User: An arginine on a helix of the target, nicotine blue oxidoreductase (nboR), meets two loops of this nanobody at once. What surrounds it?

Target: MGDTDLPCVTGVLLAAGAGKRLGRGPKALLPYRGRTLVEDAAETMLVGGCHEVVIVLGANAQAVCARANLEPYRIVVNHDWSSGMGSSYLAGDAAAHTKNHILVALVDQPGLSVTTVGRLLVSHRPGRISSAAYSSLDSPRVLRRGHPMVIDAGLRPAVASTVSGDAGARVFLRQKPWLVDLIDCSDESTGEDVDTVEQMYRLL

Starting nanobody: EVQLLESGGGEVQPGGSLRLSCAASGFTFSSYAISWYRQAPGKQREWVSYISSGGSTYTAESVKGRFTISRDNAKNTLYLQMSSLRAEDTAVYYCAREDEQKSMFWEYFDIWGQGTLVTVKP

This is the structural model for those sequences.
Amino acid sequence: MGDTDLPCVTGVLLAAGAGKRLGRGPKALLPYRGRTLVEDAAETMLVGGCHEVVIVLGANAQAVCARANLEPYRIVVNHDWSSGMGSSYLAGDAAAHTKNHILVALVDQPGLSVTTVGRLLVSHRPGRISSAAYSSLDSPRVLRRGHPMVIDAGLRPAVASTVSGDAGARVFLRQKPWLVDLIDCSDESTGEDVDTVEQMYRLL
Amino acid sequence: EVQLLESGGGEVQPGGSLRLSCAASGFTFSSYAISWYRQAPGKQREWVSYISSGGSTYTAESVKGRFTISRDNAKNTLYLQMSSLRAEDTAVYYCAREDEQKSMFWEYFDIWGQGTLVTVKP
């Protein structure tokens, strides 16, 4: 009956890449869990607790919209997608309501779960960044930072300013590591992406 | 073959200065961002400084104001100018080429140098 006690969060799904290293067309359309990667990720973000999902498309945006059911989501087409992932992040950030946190996910990282999304949202603390983290098969005791990540509404301008330079958001994260909370999600997935033909097994 | 080769390490007194170099070969150096990292004995590898392909620089808070990263694209060489050195700066220093195509949020490195040792005497 009262206002939400949980923060309002916009899911930002970065899906603008051409998939050049893989050579199979846009990664957004690769089959995964009975759908396309983009459909699976966006629904997972929404069901996991995001208030809305903004999907950032670029390469082959028309084909993706024609072949995936994206009706429940907001679509932003980034015409500068070839300049790098930074421009796609900025397009998604600009589309999110200024007072919302954003949960940033990558379409090329399969294995996103509703549990991972929910864990990040429940664990998130004001003024911080909450990052999913994963142990690797080669080093199971070592957590590596990954995606998705929640960027607090108050930090969005500072992160965006860093991305607007030529260094990307990783500089912000390196300069202020004390703002990042690592949330162990190794029980849900490996956190690995699909970039090459040899990595396609991760979609089965 | 793609290589990064650090040099310029050595022993120095507290408060002293050193300049590290990282010579790059086998790739188009001007197209890549490069970082300096360091690892003290028994400690995890720690990011020190970053320079983008466009020349923008960023430096860890622990050494800000004391260490300056730069690059000379004509010589395919990365530099780290270190001043006001302290005992806690003792470490092996590495340069690493960033793989900017994998992620803009977290660092991914495809090539590392072998390192150069800096020892700041007690």

Reply: That is target R170, numbering each chain sequentially rather than by an antibody scheme. The binder's CDR3 pairs acidic side chains with it and with R145 and R174, and covers a hydrophobic patch around target M85 and Y89. All structures and binding changes here are computed, not measured.

User: Binder E107 forms salt bridges with target R145 and R174. Does E107W bind more tightly or more loosely than the start?

Reply: More loosely, by prediction. W107 cannot be placed reliably, but losing a negative charge between arginines is a likely cost.

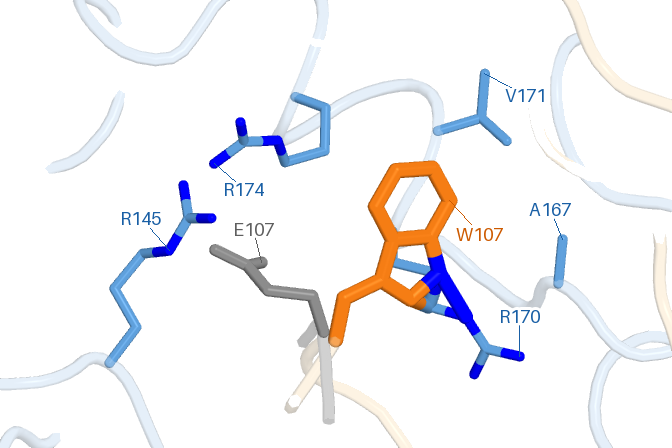
E107W near target R145 and R174, with the old side chain gray, the new one orange and target residues blue. Only one of the repeated predictions is pictured each time, with dashes for its possible hydrogen bonds; a bond that most other predictions lack is treated as absent in the text.

User: Binder Q101 hydrogen-bonds to target R21, while W106 lies against R145, G146, M149, L173 and V180. Is Q101Y with W106T better, worse or tied?

Reply: Predicted better, so this becomes the parent sequence. Y101 only grazes target M85, and T106 brushes the R145 loop, while binder S35 and Y37 gain hydrogen bonds to R174. Less bulk may let the nanobody settle differently, though neither mutation is isolated.

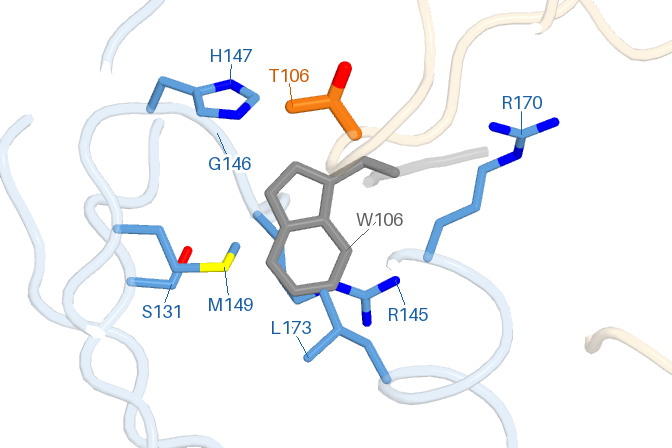
W106T beside target R145, G146 and H147.

User: Binder E98 pairs with target R170 and R174. Is E98F a poorer, equivalent or better binder?

Reply: A far poorer one in the prediction, with no dependable pose. Phenylalanine presumably cannot replace those charge pairs.

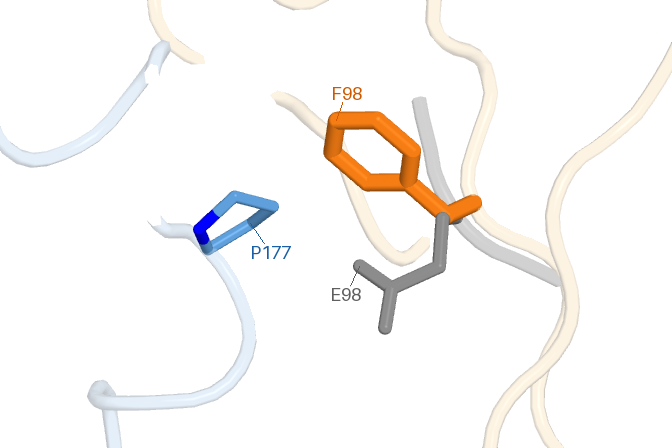
E98F near target P177, with the old binder laid onto the new pose.

User: Binder E107 bridges target R145 and R174, and F109 skims R174. Does E107A with F109D enhance or diminish affinity?

Reply: Predicted affinity is greatly diminished, and neither new residue has a trustworthy placement. An acid at 109 apparently cannot stand in for one at 107, although either mutation could be harmful.

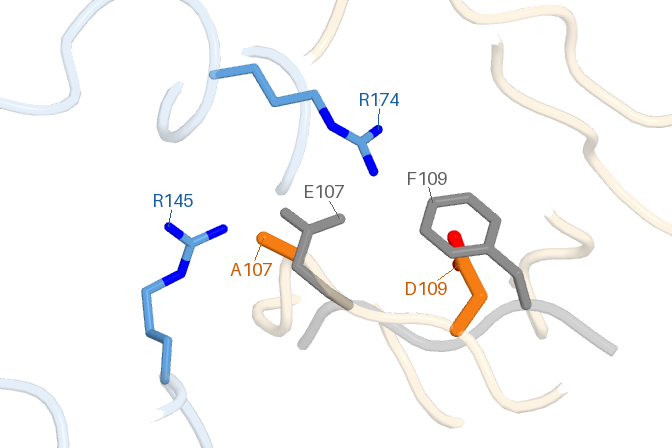
E107A and F109D with target R145 and R174.

User: Binder S103 bonds through its backbone to target R170. What is the verdict on S103V with E107S, which replaces that same bridging glutamate?

Reply: Much looser, as modelled. The pose is uncertain, so contacts explain little; lost charge is again a suspect, but valine may contribute.

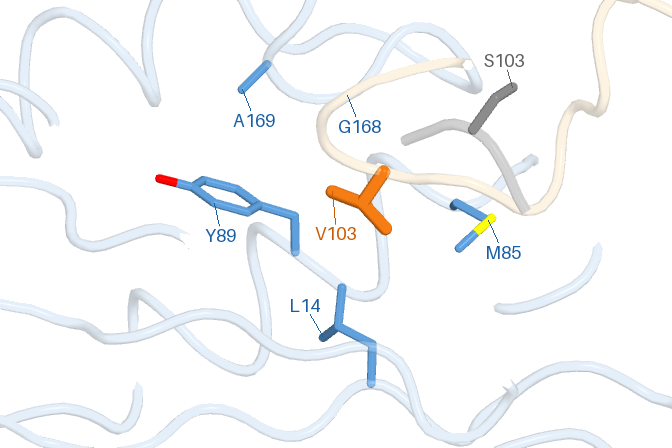
S103V near target L14, M85 and Y89, with the old binder laid onto the new pose.

User: Binder M104 rests on the M85 and Y89 patch. Does M104W, with E107D at the arginine-pairing position, tighten or loosen binding?

Reply: It tightens predicted binding slightly, and both mutations join the parent sequence. W104 covers much the same patch and keeps the backbone bonds to target A169 and R170. D107 gives up R174 but retains the R145 salt bridge and adds a backbone bond there. Either the broad ring or the shorter acid could help.

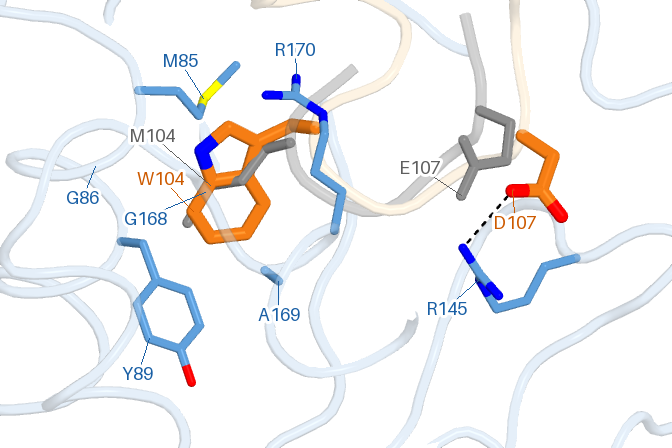
M104W and E107D with target M85, Y89, R145 and R170.

User: Binder W104 now occupies that patch, and T106 touches target G146. How would you tag W104F with T106Y?

Reply: A computed tie, so the parent sequence stays. In a shifted pose, F104 still covers the patch and Y106 hydrogen-bonds to target Q109 and T196, but binder Y50 lets go of R170. Gains and losses may cancel.

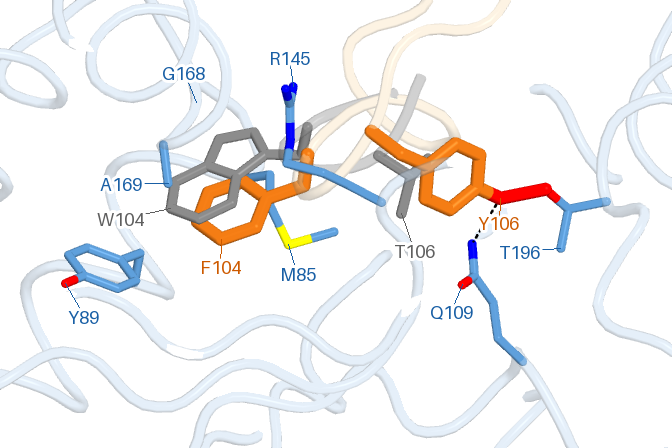
W104F and T106Y with target M85, Y89, Q109 and T196.

User: E98Q puts an amide where the binder pairs with target R170 and R174. Is this candidate poorer, equivalent or better?

Reply: Far poorer, by prediction, and without a reliable pose. Glutamine nearly matches glutamate in shape, so together with E98F this points to the charge itself.

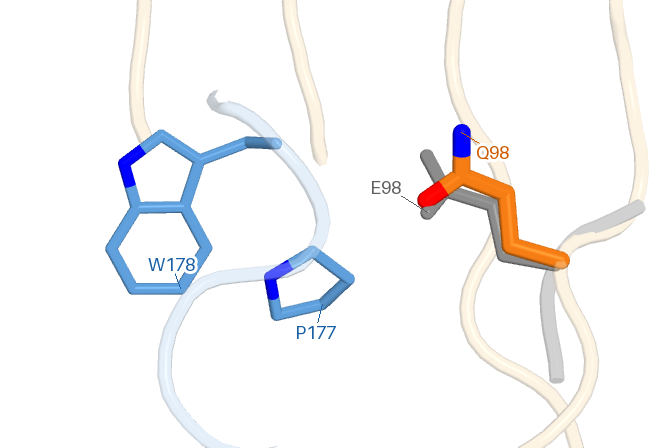
E98Q near target P177 and W178, with the old binder laid onto the new pose.

User: Binder D99 forms a salt bridge with target R21, and S103 hydrogen-bonds to R170. What does D99E with S103L do to affinity?

Reply: Expected affinity is diminished. E99 keeps the bridge, while L103 leaves R170 for target L14 and Y89 as the pose shifts. Leucine may compete with binder W104 for the hydrophobic patch.

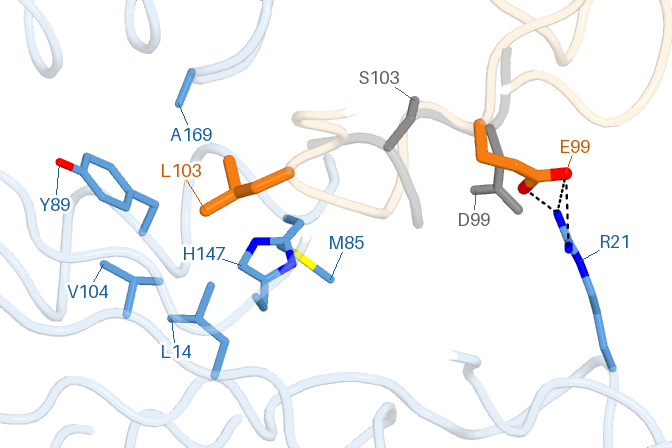
S103L and D99E with target L14, R21 and Y89, with the old binder laid onto the new pose.

User: Binder T59 bonds through its backbone to target Q175, and S103 holds R170 by backbone and side chain. What is the verdict on T59Y with S103G?

Reply: Much tighter in the prediction, and both enter the parent sequence. Each keeps its backbone bond, while binder D99 trades its R21 salt bridge for a backbone bond to R170. Glycine may help the loop wrap that arginine, but tyrosine's share cannot be separated.

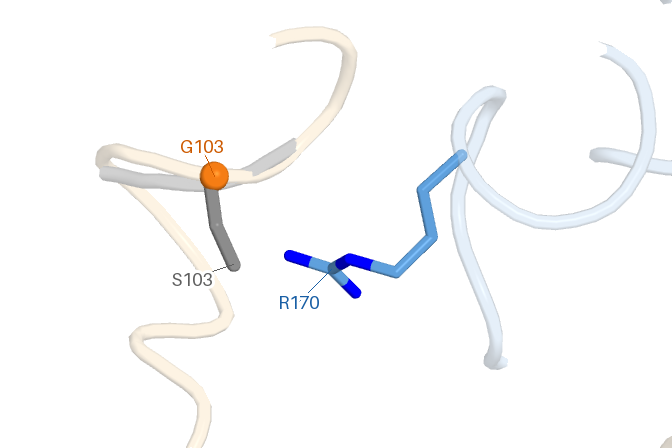
S103G beside target R170.

User: The backbone of binder E100 also bonds to target R170. Does E100W bind more tightly or more loosely?

Reply: Far more loosely, as modelled. W100 leans on target G84 instead, and binder Y37 and S52 lose their bonds to R174 and D166. The bulky ring may distort the loop, and the lost charge could matter too.

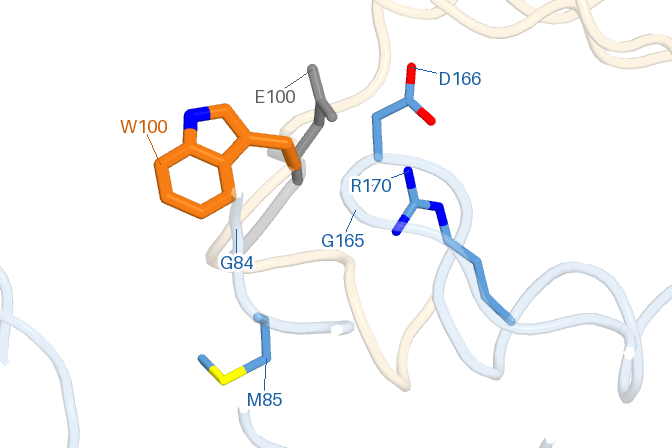
E100W with target G84, D166 and R170.

User: Binder G103 has its backbone bond to target R170. Is G103E better, worse or tied?

Reply: Predicted far worse. That bond disappears, and E103 sits against target D193. Like charges probably repel, and the added side chain may disturb the turn around R170.

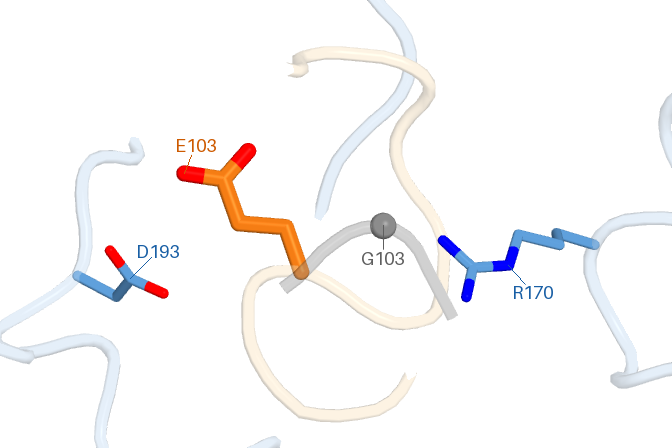
G103E with target R170 and D193.

User: Binder Y59 and G103 make backbone bonds to target Q175 and R170, respectively. Is Y59T with G103M poorer, equivalent or better?

Reply: Far poorer, by computation. T59 hardly reaches Q175, and M103 settles among target L14, M85 and Y89 in a shifted pose. This echoes leucine, suggesting that a long hydrophobic residue here pulls the loop out of place, though reverting 59 may also cost.

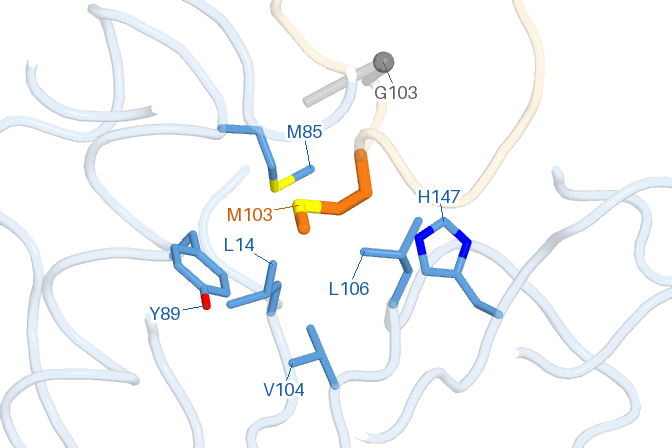
G103M among target L14, M85 and Y89, with the old binder laid onto the new pose.

User: Binder S56 and Y58 hydrogen-bond to target D166, and Y58 also touches A167 and V171. Does S56H with Y58W enhance or diminish affinity?

Reply: Modelled affinity is diminished. Both new rings touch D166 without hydrogen-bonding to it, and binder D99 and E100 lose their bonds to R170. Wider packing seems a poor exchange for those polar contacts.

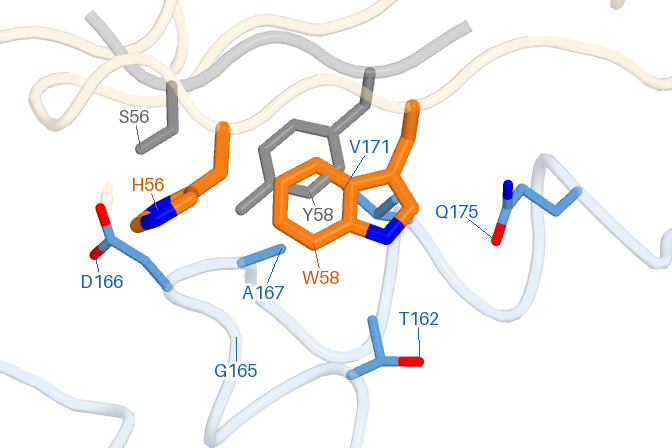
S56H and Y58W with target D166, A167 and V171.

User: Which candidate ranks highest overall?

Reply: The one carrying T59Y, Q101Y, S103G, M104W, W106T and E107D. It is predicted to bind far better than the start, with moderate confidence in its interface.

Its sequence: EVQLLESGGGEVQPGGSLRLSCAASGFTFSSYAISWYRQAPGKQREWVSYISSGGSTYYAESVKGRFTISRDNAKNTLYLQMSSLRAEDTAVYYCAREDEYKGWFTDYFDIWGQGTLVTVKP

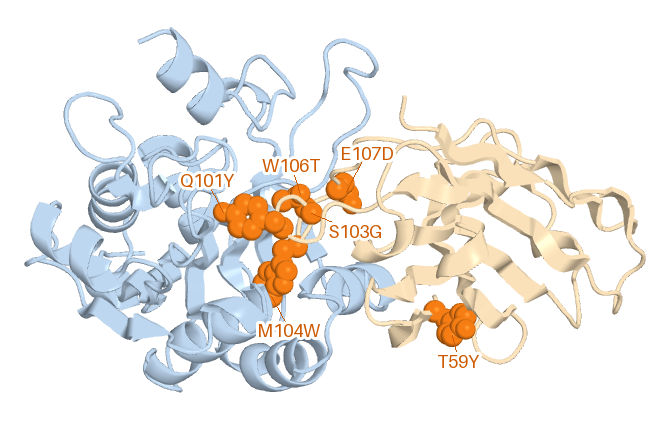
The whole final complex, with the target pale blue, the binder pale orange and side chains that differ from the start as orange spheres.

User: What does this target want from a binder?

Reply: The predictions favor acids facing its arginines: binder E98 for R170 and R174, and an acid at 107 for R145. They favor a CDR3 backbone that cradles R170, with glutamate at 100 and glycine at 103, the latter gained alongside Y59. Binder 104 suits a large hydrophobic side chain against target M85 and Y89, while 106 can be small. In CDR2, the hydroxyls of S52, S56 and Y58 serve target D166.

They disfavor neutralizing 98 or 107, tryptophan at 100, hydrophobic or acidic side chains at 103, and trading the D166 hydrogen bonds for larger rings.